Client: What is the target, and where does the binder sit?

Consultant: It is an ABC transporter ATP-binding protein, or possibly one domain of it. The site spans helices, a short strand and loops, mixing hydrophobic and charged side chains.

Client: Here is the target sequence: MSDKGAAVGLEGVSKRFDTRKDGGLLALDKVDFALRPGEFVSIVGPSGCGKSTLLRIMAGLVAPSTGRCTRPDGIETAFVFQEAALLPWRNVERNAQLLMELEGHSPDSYRPRAAEALKLVGLAGFEKSYPHQLSGGMRMRLSLARALALRPGLLLLDEPLAAVDELTRDVLQEELSSLWRQAGFTGVLVTHNVHEAVYLSNRVVVMSPRPGRILDVIDVPFAFPRAPELRASADFAALTGQVTSVLRAQHHAQAVA

And the starting design, a 63-residue minibinder with three helices: IEEQFPLEIFVRDFREFSKENPGIDEIQAQYDFLKSYKKRSGSDSNPLFDIFMKDVEAEKKKQ

Here is the predicted structure of the unmutated complex.
């Protein structure tokens, strides 16, 4: 029983989207997977493999066509989109407060929580700036702060750091990892960046091309907290190579077929 | 969680409108767009649009 992180179960999950032809698009095919409370898991796979669909099913936003997804009742869930969805007429502070405001929190509650979240993502001092005054990476940091201010039991991230440079990405990964350890939420990250997946995660889920199936679930054996220098180690390179090999084996088989 | 997806859709639509309307940085143009968008979307009961209208009205008063 975890008071902090949500368990999520997927049992035989498939997803078909109706189209005009061919009986629809089968996005996912019989996915079996379980998130442990407080775990951080990354999903990697080729473009169009159903990673985002799977993430939305875990969020409870999309119903599976067959199988089932189980989640704790009443769990606070936050979703970080690939493109930040920021209100252009609100400054940083007011954007960070939005989701709590929508959930009916009072200003006495959401003001300090938003300020704390902004500090965590490195936006302290930018409170009065507007989205058009921010880099793409800073806009994504703001989107992340807005989600984290909800103090979610389940945090779902769809390529949240794609727009940031490598050094900023590394810093945000380190901060996200520290926050995850401290807060204990269950995290799911969709990314194409294998290094990011291995650095952040307890396990990396490797997806096939469409229809998406789980090809492998790779345990990441590095102890937390993970030092930044881990990224330069031979053991880290070996594991990222292992993940990449699974992805390449599927790509080669697809090309030969 | 439900409000997060309408927010994403709105911002995408606003961005597309902005590309075709060079004056959109002006607060009056933002106000006019939002008012039209709320009407087309049928969002009278959605608290997002109450917040949006209140925000833009306050900014419009600042000039």
């Amino acid at each position: 029983m975890s008071d902090k992180g949500a368990a999520v179960g997927l049992e035989g999950v498939s997803k078909r989207f109706d189209t005009r032809k061919d009986g629809g698009l089968l996005a996912l095919d019989k996915v079996d997977f379980a998130l442990r409370p407080g775990e951080f898991v990354s999903i990697v796979g080729p473009s169009g493999c159903g990673k985002s669909t799977l993430l939305r099913i875990m969020a409870g936003l999309v119903a599976p066509s067959t199988g089932r997804c189980t989640r704790p009742d009443g769990i606070e869930t936050a979703f970080v989109f690939q493109e930040a969805a920021l209100l252009p007429w609100r400054n940083v502070e007011r954007n960070a407060q939005l989701l709590m405001e929508l959930e009916g929190h009072s200003p006495d509650s959401y003001r300090p929580r938003a300020a704390e979240a902004l500090k965590l993502v490195g936006l302290a001092g930018f409170e009065k700036s507007y989205p058009h005054q921010l880099s793409g990476g800073m806009r994504m940091r703001l989107s992340l702060a807005r989600a984290l201010a909800l103090r979610p039991g389940l945090l779902l991230l769809d390529e949240p750091l794609a727009a940031v440079d490598e050094l900023t990405r590394d810093v945000l990964q380190e901060e996200l990892s520290s926050l995850w350890r401290q807060a204990g939420f269950t995290g799911v990250l969709v990314t194409h960046n294998v290094h990011e997946a291995v650095y952040l995660s307890n396990r990396v889920v490797v997806m096939s091309p469409r229809p998406g199936r789980i090809l492998d679930v790779i345990d990441v054996p590095f102890a937390f907290p993970r030092a930044p220098e881990l990224r330069a180690s031979a053991d880290f390179a070996a594991l990222t190579g292992q993940v990449t090999s699974v992805l390449r084996a599927q790509h080669h088989a697809q090309a030969v077929a | 969680i439900e409000e997060q997806f309408p927010l994403e859709i709105f911002v995408r639509d606003f961005r597309e409108f902005s590309k075709e309307n060079p004056g959109i940085d002006e607060i009056q143009a933002q106000y006019d767009f939002l008012k039209s968008y709320k009407k087309r979307s049928g969002s009278d009961s959605n608290p997002l649009f109450d917040i949006f209208m209140k925000d833009v009205e306050a900014e419009k008063k600042k000039q």

Consultant: Every structure and outcome here is a computed prediction, with no laboratory measurement behind it. Mutated residues always belong to the binder, and the residues they touch belong to the target.

Client: The first step is Gln30Ile/Val56Glu. Gln30 in helix 2 grazes target Trp89, and Val56 in helix 3 rests against it. Is the variant predicted to bind less or more avidly than the starting design?

Consultant: Less avidly, by prediction, and no reliable pose emerges. A charge beside the tryptophan ring may be unwelcome, but the two mutations cannot be separated here.

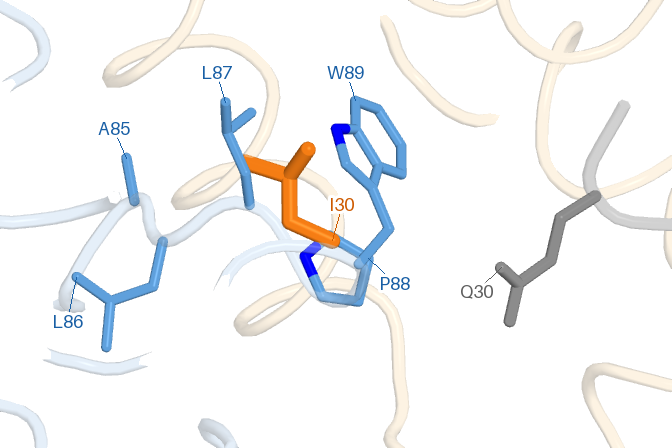
Gln30Ile near target Leu87, Pro88 and Trp89 in overlaid designs, with the old side chain gray, the new one orange and target residues blue. Here and below, any dashes link polar atoms that lie close in one sampled model; a bond that most other predictions lack is treated as absent in the text.

Client: What is the expected effect of Leu7Asp/Glu8Ala/Gln30Glu/Leu48Phe? In helix 1, Leu7 touches Ala85 and Leu98, and Glu8 touches Phe81. Gln30 skims Trp89, and Leu48 in helix 3 meets Leu102.

Consultant: It is expected to diminish binding greatly. The binder's placement is uncertain, so contacts cannot explain the loss, though swapping Leu7 for an acid on a hydrophobic patch is a plausible cause.

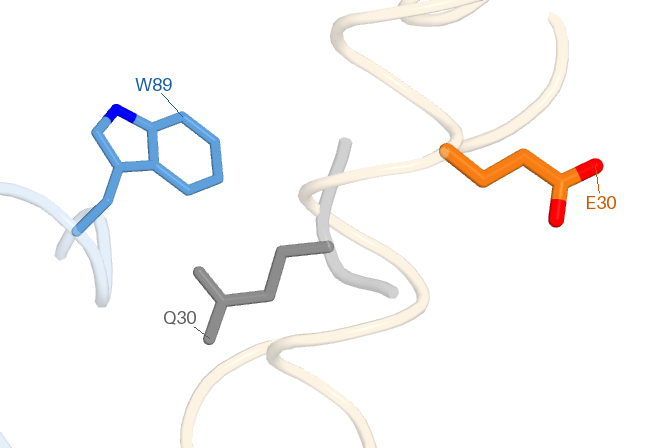
Gln30Glu beside target Trp89, with the designs overlaid.

Client: Ile1, at the binder's N-terminus, lies against Leu61, Thr77 and Ala78, while Ile51 in helix 3 contacts Glu101 and Leu102. Is Ile1Phe/Ile51Arg predicted to bind worse?

Consultant: Yes, the prediction is worse, again without a dependable pose. Either larger side chain might fit poorly where isoleucine sits.

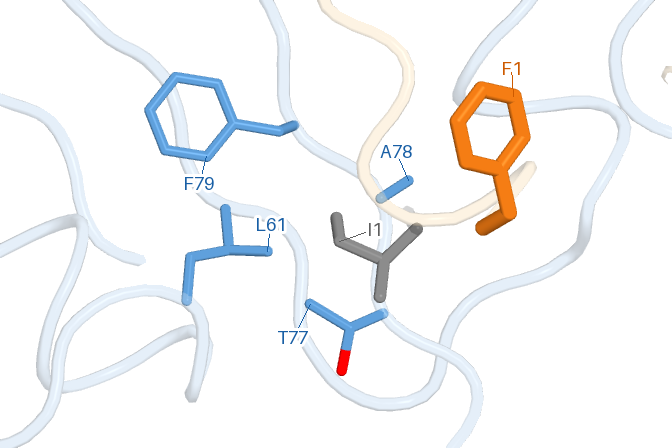
Ile1Phe near target Leu61, Thr77, Ala78 and Phe79, with the designs overlaid.

Client: Would Gln30Leu alone, replacing the glutamine that brushes Trp89, be expected to compromise the binder's hold?

Consultant: Unlikely; the modelled hold tightens greatly, and this becomes the current lead. Leu30 settles against Trp89, although binder Val56 leaves that ring and Asp55 stops packing against Arg90. A nonpolar side chain probably covers the indole better than an amide does.

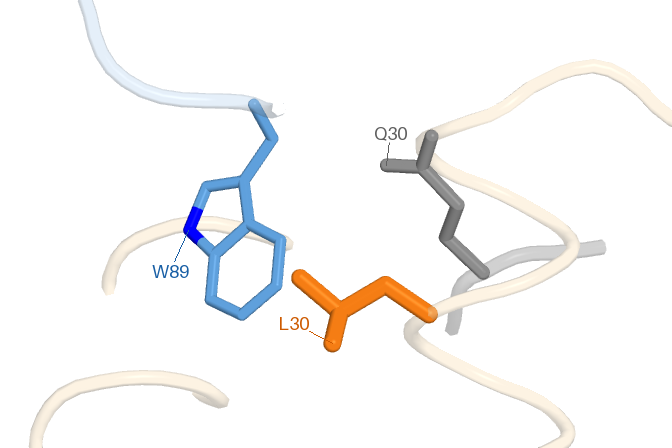
Gln30Leu beside target Trp89, with the designs overlaid.

Client: Val11 in helix 1 sits on Ala85. Is Val11Gln expected to bind less or more avidly than the current lead?

Consultant: Far less avidly, by prediction. Gln11 keeps the Ala85 contact and even adds a hydrogen bond to the Leu86 backbone. That bond probably fails to repay the cost of removing an amide from water.

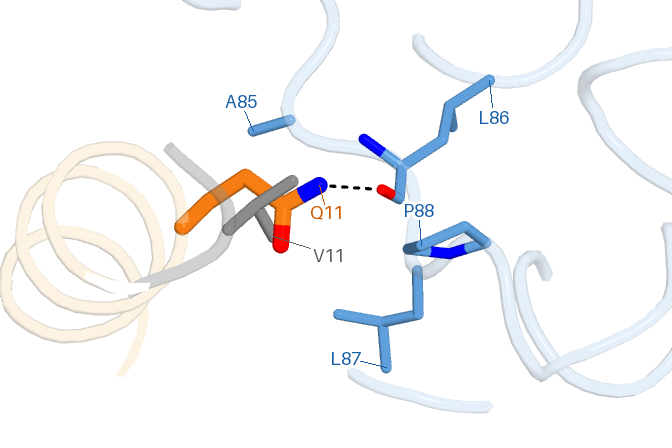
Val11Gln near target Ala85, Leu86, Leu87 and Pro88.

Client: What should I expect from Leu7Ser/Val11Ile, given that Leu7 leans on Leu98 and Val11 on Ala85?

Consultant: Much weaker predicted binding. The pose shifts: Ser7 hardly reaches Leu98, Ile11 meets Leu87 and Trp89, and binder Phe5 picks up Phe81. Serine may leave a gap, or isoleucine may nudge the helix out of place.

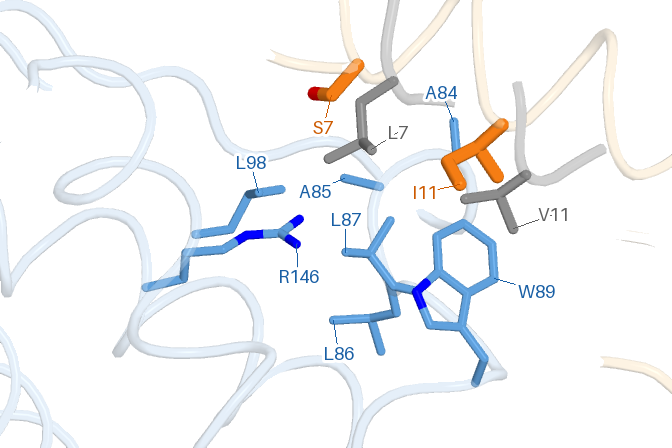
Leu7Ser/Val11Ile among target Ala85, Leu87, Trp89 and Leu98.

Client: Glu8 touches Phe81 and forms a salt bridge with target Arg56, Phe10 rests on Trp89, Glu16 has no lasting partner, and Pro47 grazes Leu102. Is Glu8Leu/Phe10Val/Glu16Lys/Pro47Lys expected to bind worse?

Consultant: Yes, it is computed to be worse. Leu8 lies against Phe81 and Glu83, and binder Phe5 gains Phe79 and Phe81, but Val10 loses Trp89. The lysines add no contacts. Losing aromatic cover on Trp89 may outweigh the gains.

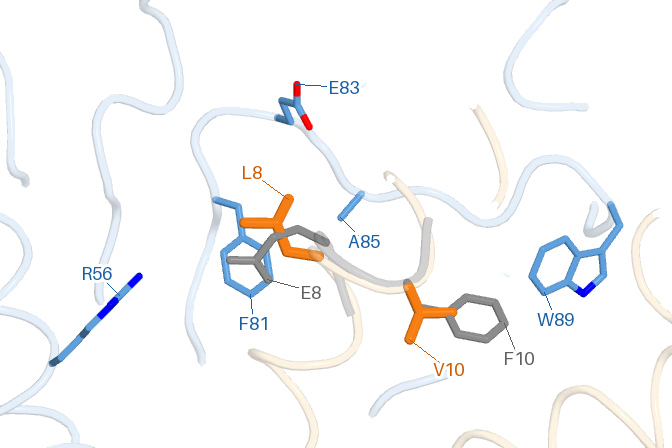
Glu8Leu/Phe10Val with target Arg56, Phe81, Glu83 and Trp89.

Client: Would Glu3Gln/Glu8Leu loosen the modelled hold? Glu3, early in helix 1, has no stable contact, and Glu8 engages Arg56 and Phe81.

Consultant: Unlikely; the hold is predicted to tighten, and both mutations join the current lead. Gln3 reaches Leu102, while Leu8 gives up the salt bridge and covers Phe81, Glu83 and Ala85. Binder Ile1 and Phe5 gain Phe79, and Gln4 gains Phe81. Shedding two charges probably suits this largely nonpolar surface. It also suggests that the previous step suffers from something other than Leu8.

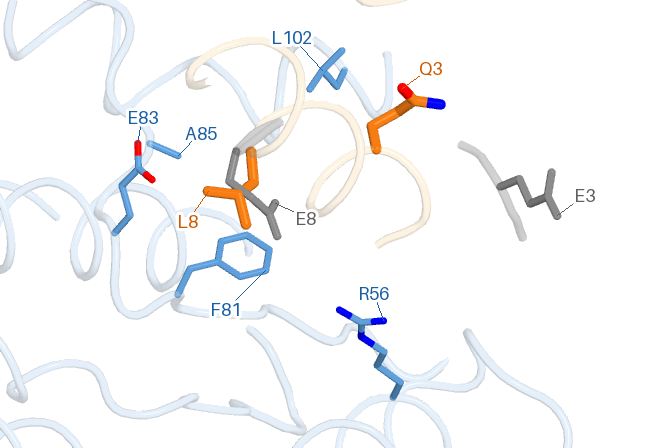
Glu3Gln/Glu8Leu with target Arg56, Phe81, Glu83, Ala85 and Leu102.

Client: Ile1 now touches Leu61 and Thr77 through Phe79, Phe10 and Leu30 meet Trp89, and Ile51 meets Glu101 and Leu102. Is Ile1Trp/Phe10Tyr/Leu30Phe/Ile51Val computed to be less or more avid?

Consultant: Much less avid in the prediction, with no trustworthy placement. Three enlarged side chains could crowd the interface, but none can be singled out.

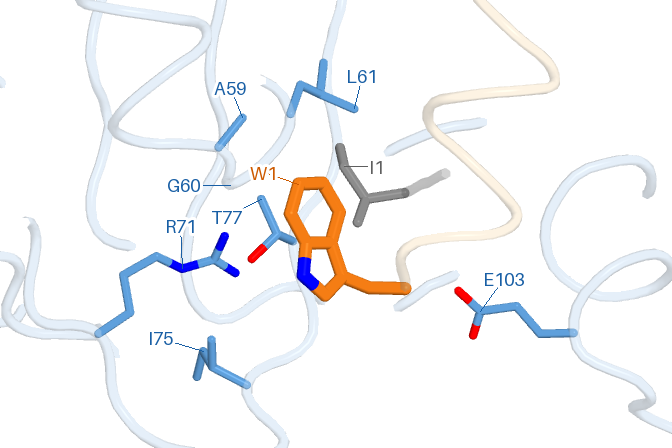
Ile1Trp near target Leu61, Ile75, Thr77 and Glu103.

Client: Lys54 in helix 3 makes no persistent target contact. What is the expected effect of Lys54Arg?

Consultant: Essentially none is expected, and the current lead keeps lysine. Arg54 finds no partner either, so preserving the charge there probably changes little.

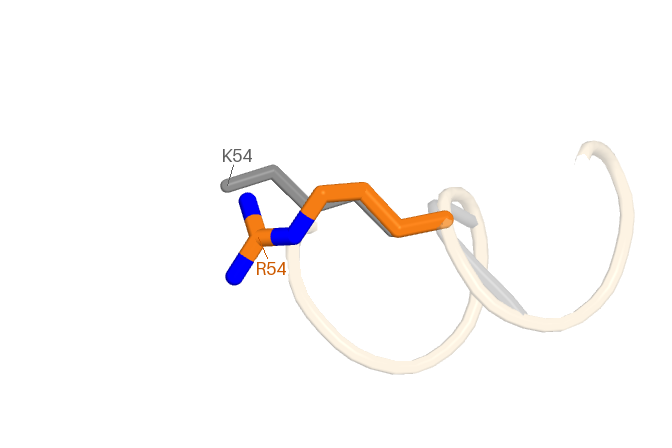
Lys54Arg, with no target residue near enough to draw.

Client: Is Gln3Asp/Leu8Val/Arg15Asn/Asp55Trp predicted to bind worse? Gln3 touches Leu102, Leu8 covers Phe81, Glu83 and Ala85, and Arg15 pairs with Glu83. Asp55 rests on and hydrogen-bonds to Trp89, with salt bridges to Arg90 and Arg94.

Consultant: Yes, far worse by prediction, and the pose is unresolved. Asparagine and tryptophan cannot make those salt bridges, which may matter, as may the shorter side chains at positions 3 and 8.

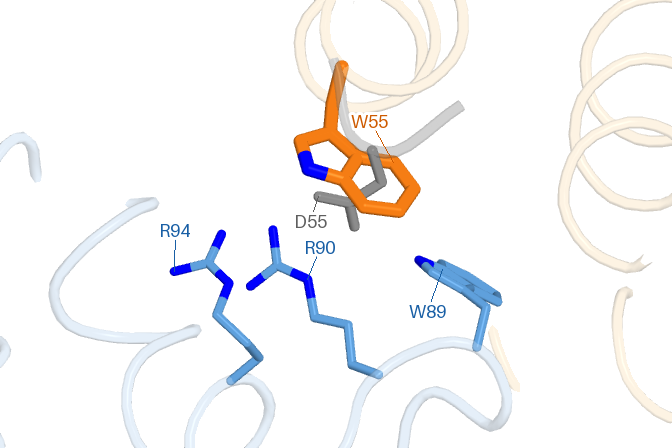
Asp55Trp beside target Trp89, Arg90 and Arg94.

Client: Phe5 contacts Arg56, Leu61, Phe79 and Phe81, and Leu7 contacts Leu98. Would Phe5Tyr/Leu7Tyr compromise the predicted hold?

Consultant: Yes, the modelled hold weakens. Tyr7 packs more widely and hydrogen-bonds to Arg146 and the Ala85 backbone, but Tyr5 only skims Arg56, Leu61 and Phe81. Binder Gln4, Leu8 and Phe10 lose Phe81, Glu83 and Trp89, respectively. Accommodating the tyrosines seems to disturb packing along helix 1.

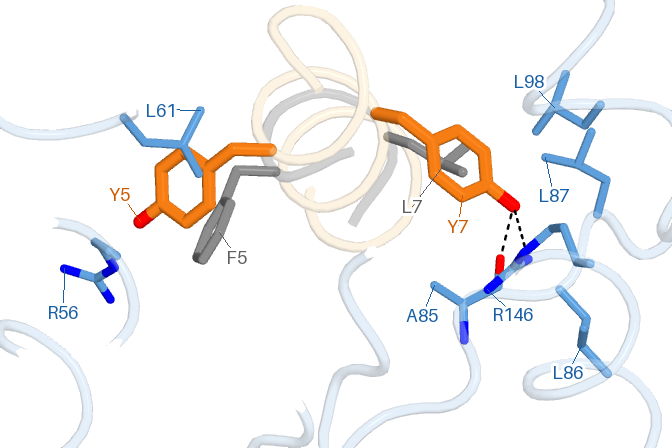
Phe5Tyr/Leu7Tyr with target Arg56, Leu61, Ala85, Leu98 and Arg146.

Client: Ile1 lies on Leu61 and the target strand, and Glu26 in helix 2 lies on Pro88 and Trp89. Is Ile1Asn/Glu26Tyr predicted to bind less or more avidly?

Consultant: Less avidly, as computed. Asn1 trades its packing for hydrogen bonds to the Thr77 and Leu99 backbones, and binder Gln4 gains packing against Ala78 and Phe79. Tyr26 keeps only Pro88. Either the polar residue at position 1 or the lost Trp89 contact could be responsible.

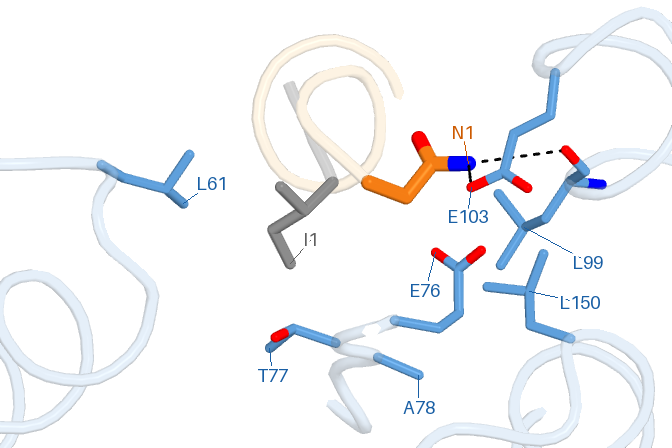
Ile1Asn near target Leu61, Thr77, Ala78 and Leu99.

Client: Gln4 hydrogen-bonds to the backbone of Thr77 and Phe79 and touches Phe81 and Leu99, while Ile51 meets Glu101 and Leu102. What effect should Gln4Phe/Ile51Tyr have?

Consultant: It is expected to reduce binding sharply, and no credible pose results. A phenyl ring cannot replace glutamine's side-chain hydrogen bonds, and either new ring may be too bulky.

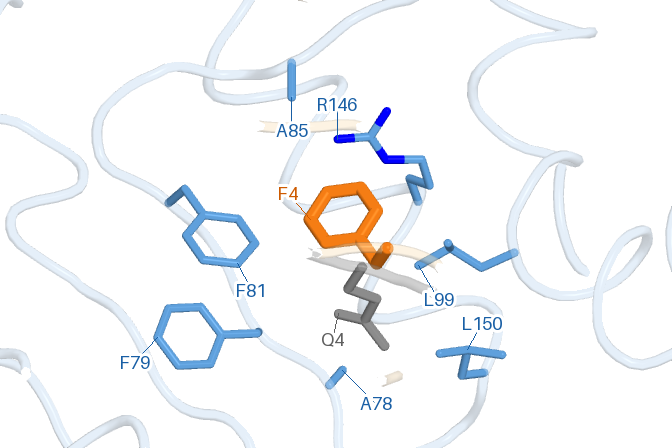
Gln4Phe among target Ala78, Phe79, Phe81 and Leu99.

Client: Phe14 in helix 1 covers Pro88 and Trp89. Is Phe14Ala expected to bind worse?

Consultant: Yes, predicted binding is far worse. Ala14 holds no steady contact, and binder Glu26 also loses Trp89. As a lone mutation, this points clearly to the phenyl ring, which probably shields the target loop and supports neighbouring contacts.

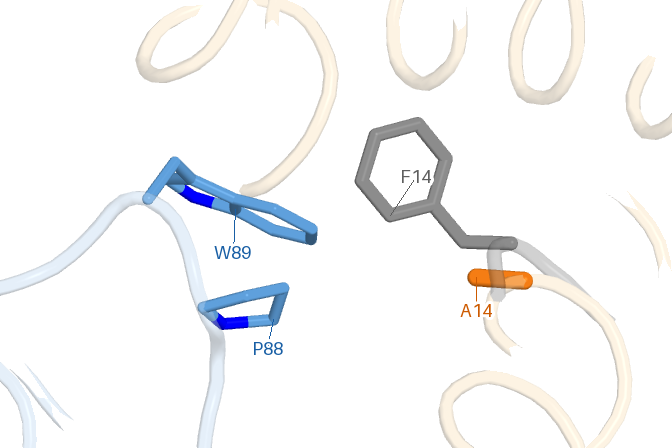
Phe14Ala beside target Pro88 and Trp89.

Client: Would Ile1Val/Phe5Leu/Glu26Gln/Ile51Glu weaken the modelled hold? Ile1 touches Leu61 and the strand; Phe5 touches Arg56, Leu61, Phe79 and Phe81; Glu26 meets Pro88 and Trp89; and Ile51 meets Glu101 and Leu102.

Consultant: Yes, the predicted hold weakens severely. Val1 keeps Leu61 and Thr77, Leu5 keeps Arg56 and Phe81, Gln26 disengages, and binder Phe14 loses Trp89. Glu51 forms a salt bridge with Arg90 but sits close to Glu101. Repulsion between those acids and reduced cover on Trp89 are both plausible causes.

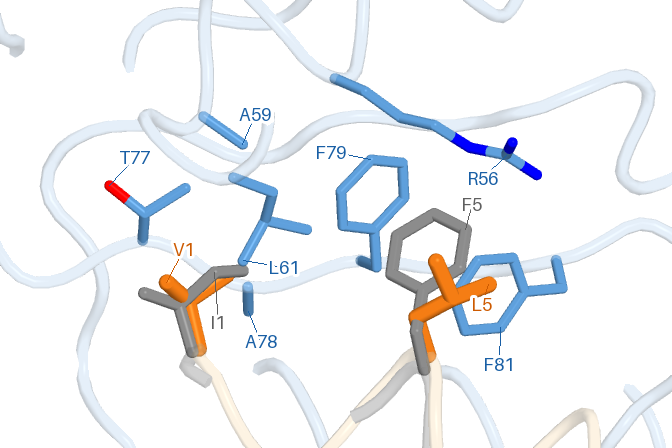
Ile1Val/Phe5Leu with target Arg56, Leu61, Thr77 and Phe81.

Client: With Ile1, Phe5 and Ile51 making those same contacts, and Ser36 in helix 2 lacking a steady partner, is Ile1Ala/Phe5Leu/Ser36Asp/Ile51Val expected to be less or more avid?

Consultant: More avid by prediction, so it becomes the current lead. Ala1 rests on Thr77 with a backbone-to-backbone hydrogen bond, Leu5 touches Phe81, Val51 touches Leu102, and Asp36 stays free. Binder Gln4 gains packing against Ala78 and Phe79, while Phe14 loses Pro88. These contacts do not readily explain the gain, since Gln4 packs similarly in less favored variants. Leu5 alone, however, seems unlikely to account for the previous step's loss.

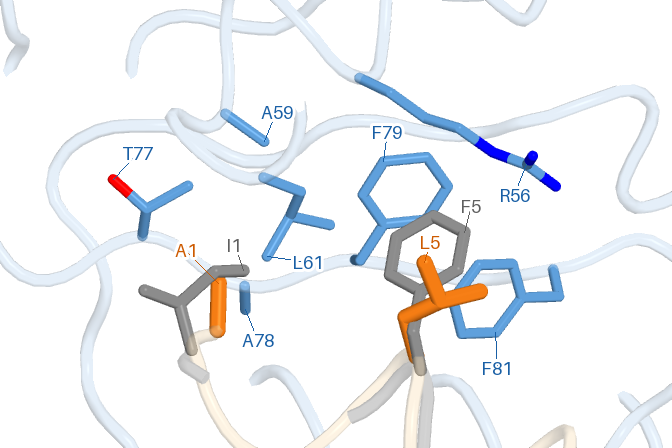
Ile1Ala/Phe5Leu with target Leu61, Thr77, Phe79 and Phe81.

Client: Which design is best overall?

Consultant: That one, which has a confident modelled interface and is predicted to bind far better than the start. It carries Gln30Leu, Glu3Gln/Glu8Leu and Ile1Ala/Phe5Leu/Ser36Asp/Ile51Val.

Its sequence is: AEQQLPLLIFVRDFREFSKENPGIDEIQALYDFLKDYKKRSGSDSNPLFDVFMKDVEAEKKKQ

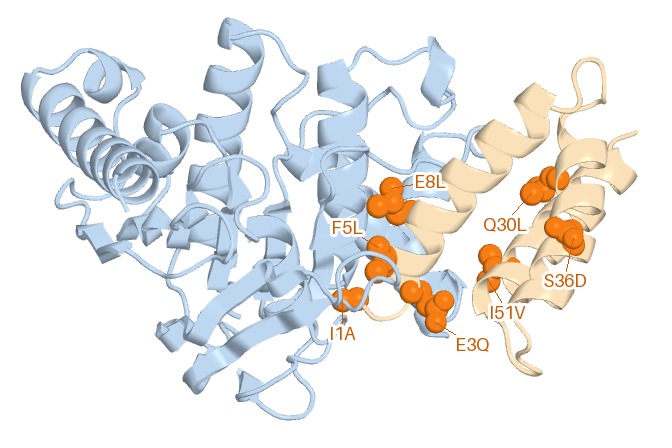
The whole final complex, with the target pale blue, the binder pale orange and side chains that differ from the start as orange spheres.

Client: So what does this target want from a binder?

Consultant: The predictions favor nonpolar cover on the target loop from Ala85 to Trp89. Single mutations give the firmest evidence: leucine at binder position 30 and phenylalanine at 14 against Trp89, and a compact valine at 11 against Ala85. Binder Glu26 and Phe52 also flank Trp89.

Combined mutations and the final contacts suggest the rest. The favored binder places leucines at 5 and 8 on Phe81, Leu7 on Leu98, and Gln3, Leu48 and Val51 around Leu102, while alanine suffices at position 1. Its polar anchors have matched partners: Gln4 with the target strand's backbone, Arg12 and Arg15 with Glu83, and Asp55 with Trp89, Arg90 and Arg94.

The predictions disfavor variants with aromatic rings at binder positions 1 or 4, charges at 7 or 51, or small side chains at 7 or 14. They also warn against trading hydrophobic fit for an extra hydrogen bond, as with glutamine at 11.